# Nanobody substitutions against a clostridial ClpX-type ZB domain-containing protein

Target, the ClpX-type ZB domain-containing protein from Clostridia: MPHCKKCGRPLEPIEIALTKKLINRASTEYMCLTCLSDFFKVSEQLLLDKAEEFRKQGCGLFTSFPQ

Starting nanobody (numbered sequentially along the chain): QVQLQESGGGLVQPGGSLRLSCAASGLTDSLPLMGWFRQAPGKEREFVAMISLLLGPTDYADSVKGRFTISRDNGKNTVYLQMDSLKPEDTAVYYCAASRSYYPEGEFEGRADSWGQGTQVTVSS

Co-folded model of the target and the binder:
């Protein structure tokens, strides 16, 4: 079970996908939605909305789970 | 890999405006970070502005906040630096930079993957 590198909580697949997409595709360390929100200074909802946009655009990082 | 081409530099009077452009080409798929640095003669290169190309947030050096605006073309890997209320202290060579990883301001310069050749901005009274 991957954990957030900042706060240590367990991660959902979408949080791993968002880290890979927004920071580095090759990353092996990931952040939870809250820590990504703090890192980018945007709301958690904006991050979730963006993940849906990436999924609709065909990004494979986001196509393997329902959201 | 990523090639950067700046344009838009020139000579301008104090209080004037310029808009710099930086076009990224090559392996630009999902490029997350672009920005601008500048170097005045005899000084170290300093951060000016950066933007997340994939998410949108921007950040600026304190010395340019409220006067400079970084933006991007919708759907393209071209960024702009709109420079308003220019001062003689803004005279420098301006460099575009890009990274295949997103870094916060303090880490970006040391981790940039690509740099443009620079464009001269001169603010002269």
């Amino acid at each position: 079970m991957p954990h957030c590198k900042k706060c240590g909580r367990p991660l959902e697949p979408i949080e791993i996908a968002l880290t890979k997409k927004l920071i580095n595709r090759a990353s092996t360390e990931y952040m939870c939605l809250t820590c990504l929100s703090d890192f980018f200074k945007v709301s958690e909802q904006l991050l979730l909305d963006k993940a849906e946009e990436f999924r609709k655009q065909g990004c494979g990082l986001f196509t393997s789970f329902p959201q | 890999q990523v090639q950067l081409q700046e344009s838009g530099g020139g000579l301008v009077q104090p209080g004037g405006s310029l808009r710099l452009s930086c076009a990224a080409s090559g392996l630009t798929d999902s490029l997350p970070l672009m920005g601008w640095f500048r170097q005045a003669p005899g000084k170290e290169r300093e951060f000016v502005a950066m933007i997340s190309l994939l998410l949108g947030p921007t950040d600026y050096a304190d010395s340019v906040k409220g006067r400079f605006t970084i933006s991007r073309d919708n759907g393209k890997n071209t960024v702009y630096l709109q420079m308003d209320s220019l001062k003689p202290e803004d005279t420098a060579v301006y460099y575009c930079a890009a990274s295949r990883s997103y870094y916060p301001e303090g880490e970006f310069e040391g981790r940039a993957d690509s740099w443009g050749q620079g464009t001269q901005v001169t603010v002269s009274s």

All structures and binding effects described here are computer predictions, not measurements.

1. Together, p.Leu54Phe and p.Pro57Ala in CDR2 were predicted to be neutral relative to the parent (the best design so far, here the starting nanobody). The new phenylalanine rested against target Lys21, whereas the leucine had touched Leu22, and Ala57 only grazed target Phe40. Binder Ser30 lost its hydrogen bond to Lys21, and binder Leu55 its contact with Leu22. Neither substitution was kept.

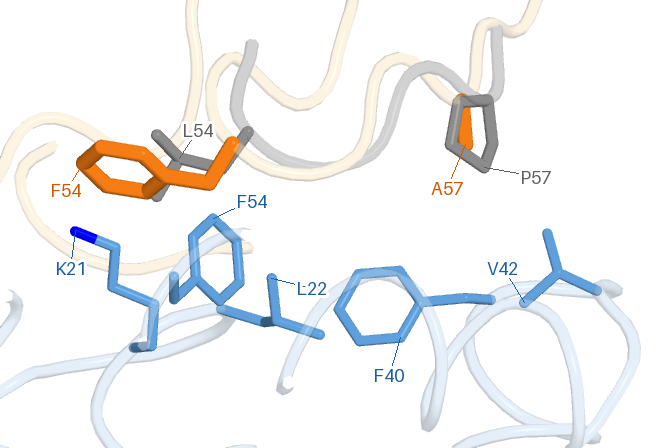
Substitutions p.Leu54Phe and p.Pro57Ala (old side chains gray, new ones orange) with target Lys21, Leu22, Phe40, Val42 and Phe54 (blue). In every panel, a dashed line is a polar contact in that particular model; the discussion ignores those that don't recur across predictions.

2. With p.Pro32Tyr in CDR1 and p.Pro104Leu in CDR3, predicted binding was much weaker. Pro32 had lain at the edge of target Leu22 and Ile23, and Pro104 against target Phe39, but the variant could not be placed reliably. Removing two prolines may have loosened the loops. The parent was retained.

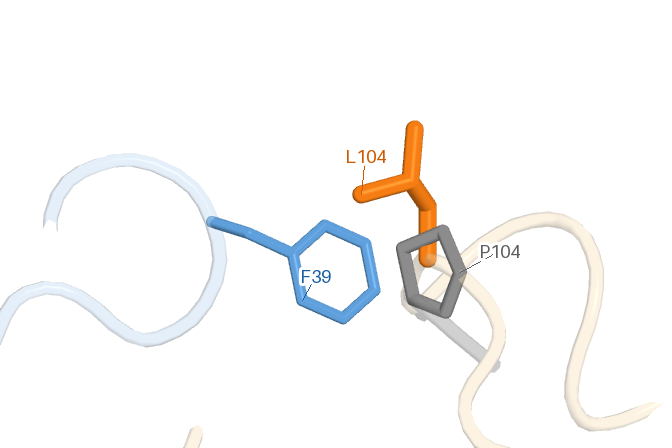
Substitution p.Pro104Leu, overlaid on the parent's pose, with target Phe39.

3. On its own, p.Pro32Ile left the modelled interaction about the same. Isoleucine made a fuller hydrophobic contact with target Ile23 than proline had. However, binder Ser30 and Ser101 lost their hydrogen bonds to target Lys21 and Asn24, and Pro104 left Phe39, which may have cancelled the gain. The parent stayed in place.

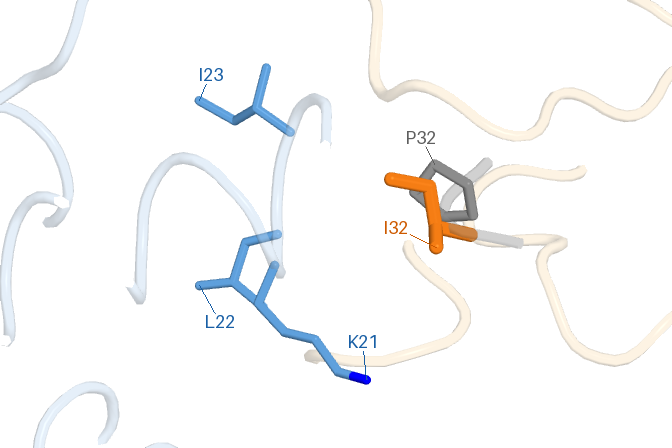
Substitution p.Pro32Ile with target Lys21, Leu22 and Ile23.

4. The CDR3 pair p.Ser101Thr and p.Pro104Tyr was predicted to be deleterious. Threonine preserved the hydrogen bond and packing with target Asn24, and tyrosine still met target Phe39. The losses lay elsewhere, between binder Ser30 and target Lys21 and between binder Leu55 and target Leu46, perhaps because the added bulk shifted the nanobody. Both were dropped.

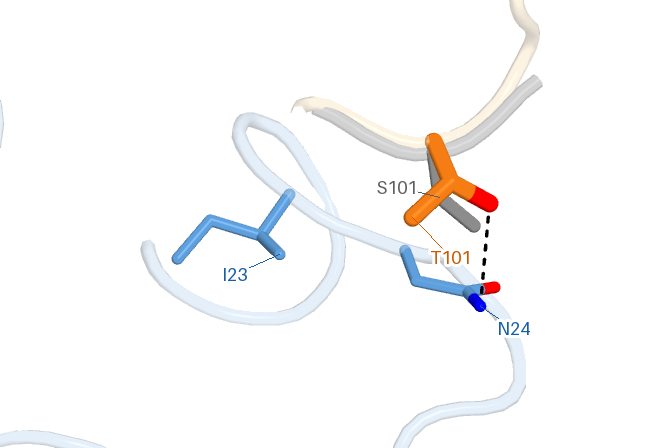
Substitution p.Ser101Thr with target Ile23 and Asn24.

5. Combining p.Ser30Gln in CDR1 with p.Tyr102Val in CDR3 made the modelled interaction far weaker, and no dependable complex emerged. Ser30 had hydrogen-bonded to target Lys21. Tyr102 had formed a backbone-to-backbone hydrogen bond with target Ile23 while lying against Ile23, Phe39 and Phe40. Valine probably cannot cover that patch as a ring does, although the glutamine may share the blame. The pair was discarded.

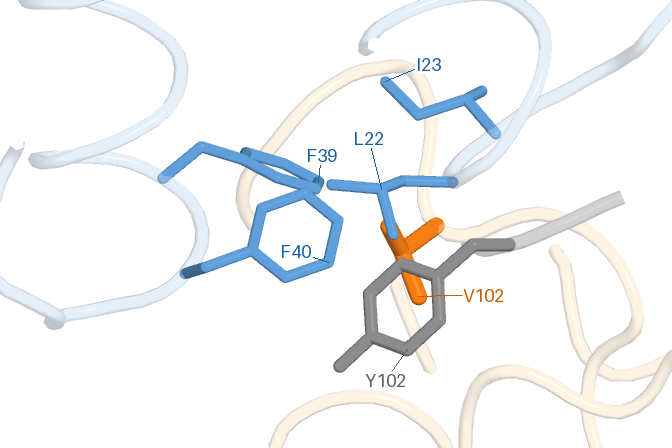
Substitution p.Tyr102Val with target Leu22, Ile23, Phe39 and Phe40.

6. Substitutions p.Pro57Tyr and p.Ser101His were predicted to be strongly deleterious. They put large rings where proline had skimmed target Phe40 and Val42 and serine had bonded to target Asn24. Crowding at either site is plausible, but the binding mode was too uncertain to show it. Neither was carried forward.

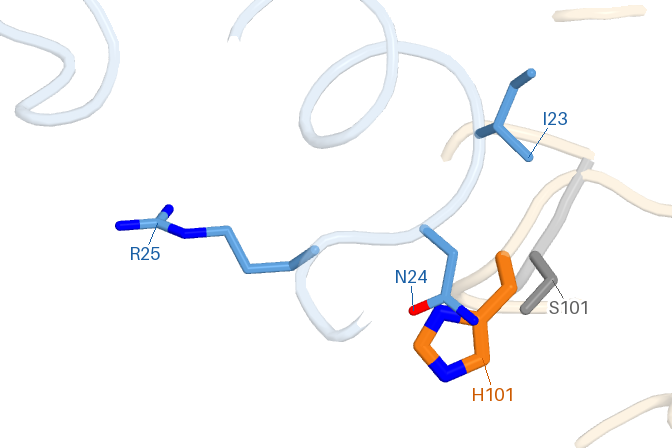
Substitution p.Ser101His with target Ile23, Asn24 and Arg25.

7. Predicted binding was again much weaker with p.Leu55Trp and p.Pro104Gly, and the model settled on no clear arrangement. Leu55 of CDR2 had nestled among target Leu22, Phe40, Val42, Leu46, Leu47 and Lys50, a largely hydrophobic site that may be too tight for tryptophan. Glycine also removed the ring that had touched target Phe39. The parent was unchanged.

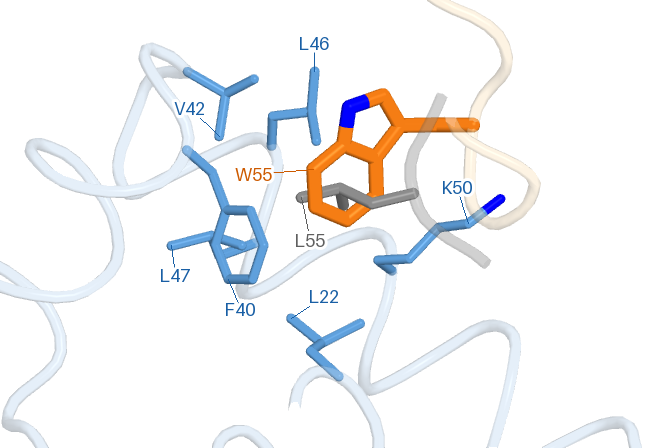
Substitution p.Leu55Trp with target Leu22, Phe40, Val42, Leu46, Leu47 and Lys50.

8. The variant carrying p.Leu54Ile and p.Pro104Phe had far weaker predicted binding and was set aside. Leu54 had contacted target Leu22, and Pro104 target Phe39. Both replacements were still hydrophobic, yet no trustworthy pose was found. The contacts offered no explanation, though this was another weakened variant lacking Pro104.

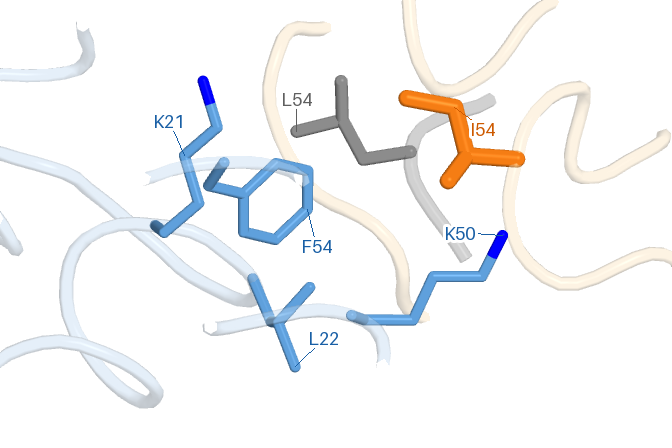
Substitution p.Leu54Ile with target Lys21, Leu22, Lys50 and Phe54.

9. With p.Ser52His and p.Pro57Val in CDR2, the modelled interaction got stronger. Ser52 had hardly reached target Phe40, whereas histidine lay against Phe40 and Leu22 and hydrogen-bonded to the Leu22 backbone. Val57, like proline, only brushed Phe40 and Val42. Binder Leu54 gained contact with target Phe54 and a backbone hydrogen bond to Lys50. These gains apparently outweighed two lost contacts (binder Leu55 with Leu46, binder Tyr102 with Ile23) and the approach of binder Arg72 to the like-charged Lys50. The contacts pointed to histidine, but it was not tested alone. This variant became the parent.

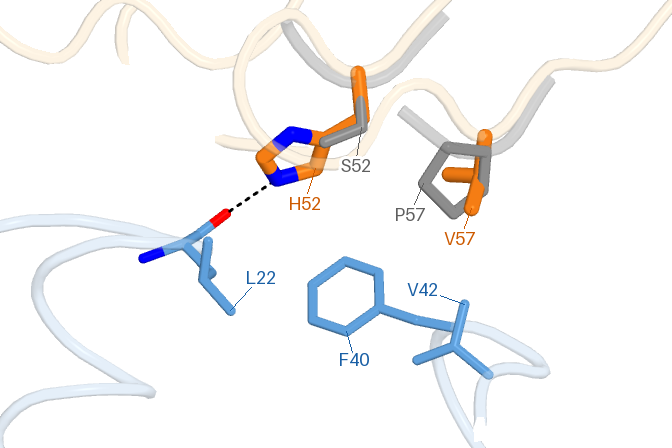
Substitutions p.Ser52His and p.Pro57Val with target Leu22, Phe40 and Val42.

10. Making p.Ser101Ala and p.Tyr102His together was predicted to be neutral. Alanine gave up the hydrogen bond to target Asn24 but still touched that residue. Histidine kept tyrosine's backbone bond to target Ile23 and its packing with Phe39 and Phe40, suggesting that another flat ring can serve here. The parent was kept.

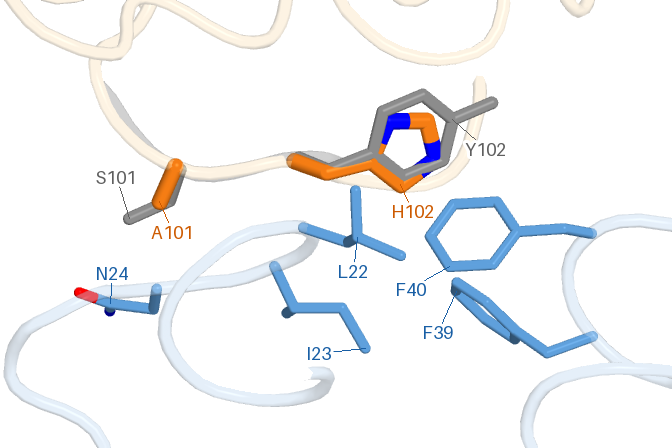
Substitutions p.Tyr102His and p.Ser101Ala with target Leu22, Ile23, Asn24, Phe39 and Phe40.

11. Predicted binding was essentially unchanged by p.Leu54Asp with p.Glu109Gly. Aspartate replaced leucine's packing against target Lys21 with a salt bridge, and retained the contacts with target Leu22 and Phe54 and the backbone bond to Lys50. The cost of partly burying a charge may have offset the new ion pair. CDR3 position 109 had no lasting target contact in either form. Neither substitution was adopted.

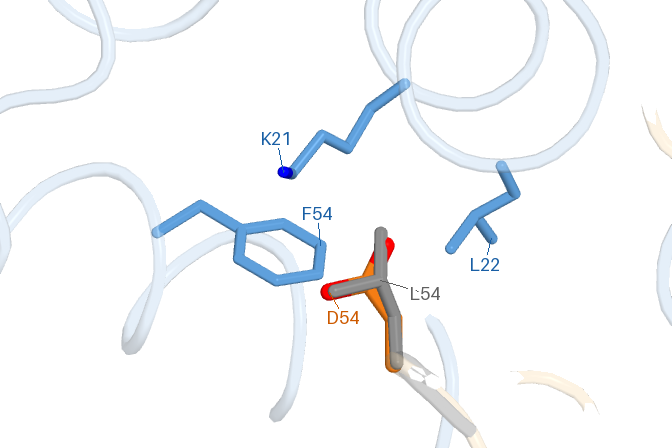
Substitution p.Leu54Asp with target Lys21, Leu22 and Phe54.

12. Tried alone on the current parent, p.Pro32Ile was predicted to be beneficial. Isoleucine pressed against target Leu22, which proline had scarcely touched, and binder Tyr102 regained contact with Ile23, although Ser101 lost its hydrogen bond to Asn24. The same substitution had been neutral in variant 3, so its value seemed to depend on the altered CDR2, whose His52 also met Leu22. It was carried forward.

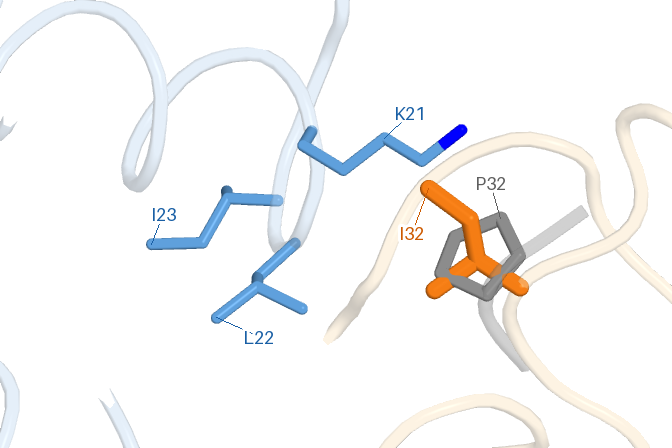
Substitution p.Pro32Ile with target Lys21, Leu22 and Ile23.

13. Adding p.Ser101Ala and p.Glu105Lys in CDR3 gave stronger predicted binding. Ala101 touched target Asn24 as serine had, position 105 made no stable contact before or after, and binder Tyr102 lost its packing with Ile23. The contacts therefore did not explain the gain. Removing a hydroxyl that no longer bonded to Asn24 could have helped, as could the charge reversal. Both passed into the new parent.

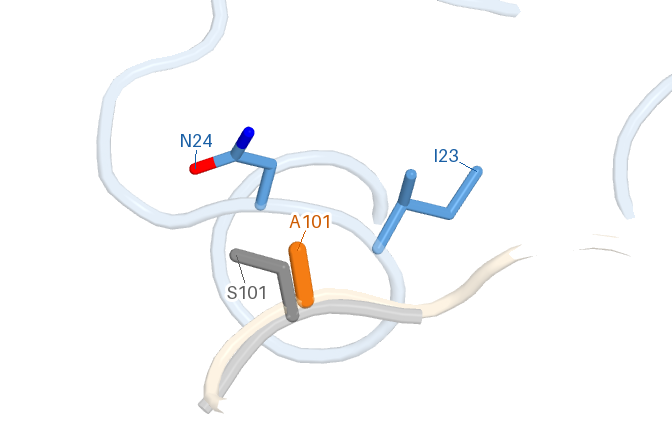
Substitution p.Ser101Ala with target Ile23 and Asn24.

14. The modelled interaction got much weaker with p.Ile32Asp and p.Leu55Asn, and the complex was no longer predicted with confidence. In the parent, Ile32 covered target Leu22 and Ile23, while Leu55 met Leu22, Phe40 and Lys50. Polar groups would be costly to bury against this mostly nonpolar surface, though the two effects could not be separated. Both were rejected.

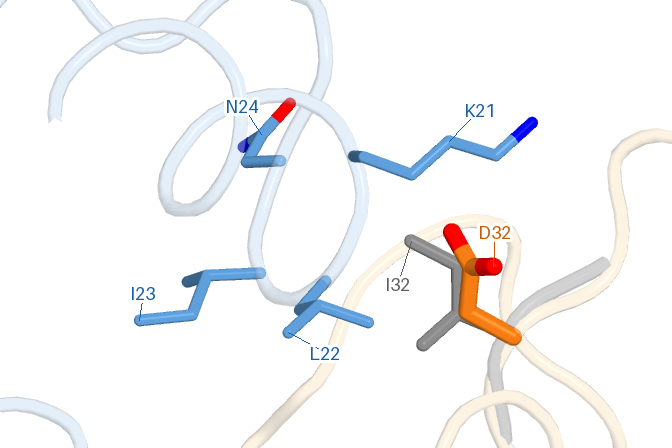
Substitution p.Ile32Asp, overlaid on the parent's pose, with target Lys21, Leu22, Ile23 and Asn24.

15. For p.Ile32Leu with p.Val57Glu, predicted binding was weaker. Leucine kept isoleucine's contacts with target Leu22 and Ile23, while glutamate lay against target Val42, which valine had only skirted. A charge beside that hydrophobic residue was a plausible cause, but a poorer leucine fit could not be excluded. The parent stood.

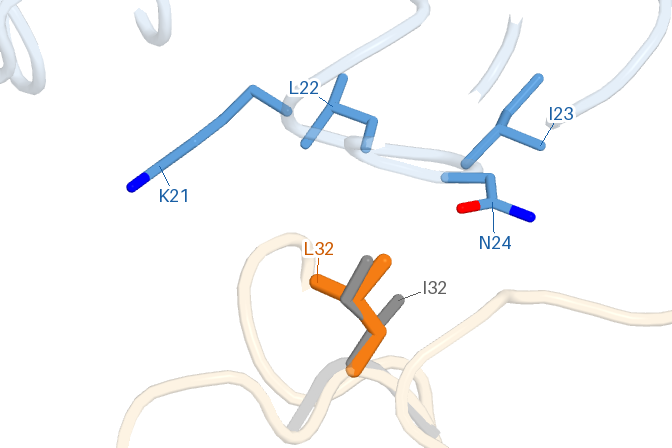
Substitution p.Ile32Leu with target Lys21, Leu22, Ile23 and Asn24.

16. Substitutions p.Val57Met and p.Ala101Tyr were predicted to be strongly deleterious. Methionine made fuller contact with target Phe40 than valine had, and tyrosine still touched target Asn24, so lost contacts did not account for the result. As in variant 6, enlarging both positions may have strained the fit. Neither was kept.

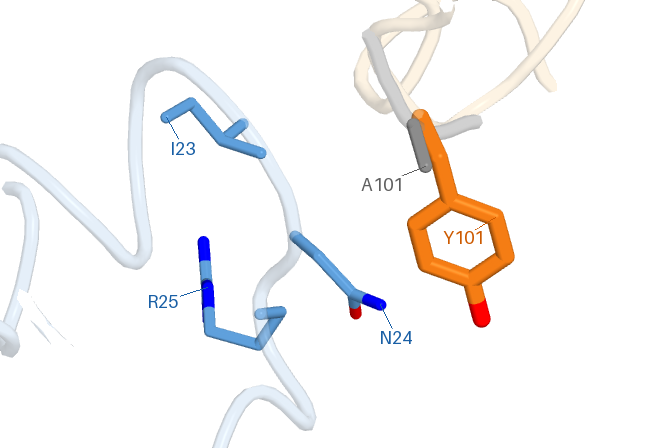
Substitution p.Ala101Tyr with target Ile23, Asn24 and Arg25.

The best design overall was variant 13, carrying p.Pro32Ile, p.Ser52His, p.Pro57Val, p.Ser101Ala and p.Glu105Lys. Its interface was modelled with confidence, and its predicted binding was far stronger than that of the starting nanobody.

Final sequence: QVQLQESGGGLVQPGGSLRLSCAASGLTDSLILMGWFRQAPGKEREFVAMIHLLLGVTDYADSVKGRFTISRDNGKNTVYLQMDSLKPEDTAVYYCAASRAYYPKGEFEGRADSWGQGTQVTVSS

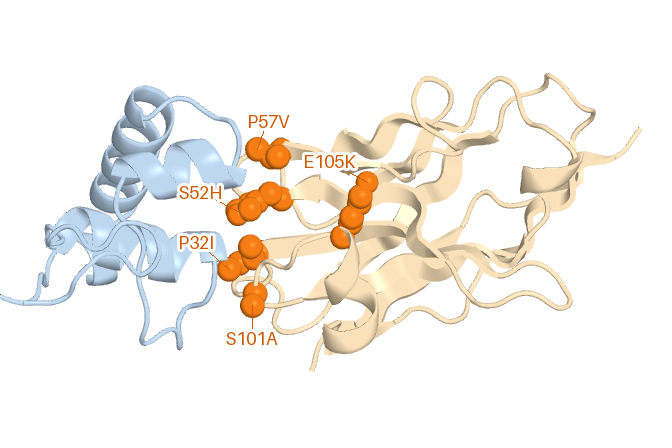
The final complex, with the target pale blue, the nanobody pale orange and side chains that differ from the start as orange spheres.

For this target, the predictions favored covering the hydrophobic helical residues Leu22, Ile23, Phe39 and Phe40 while hydrogen-bonding to the backbone at Leu22 and Ile23. On the binder, that meant isoleucine at 32, histidine at 52, leucine at 55 and a flat ring, tyrosine or histidine, at 102. Leucine at 54 extended the interface to target Lys21, Lys50 and Phe54, with aspartate or phenylalanine tolerated in the pairs tested. Compact residues were favored at 57 (valine) and at 101 (alanine, beside target Asn24), and every variant that replaced Pro104 had weaker predicted binding. The predictions argued against polar residues at 32 and 55, tryptophan at 55, bulk or negative charge at 57, large rings at 101 and valine at 102. These cautions all came from paired substitutions, so each remains an inference.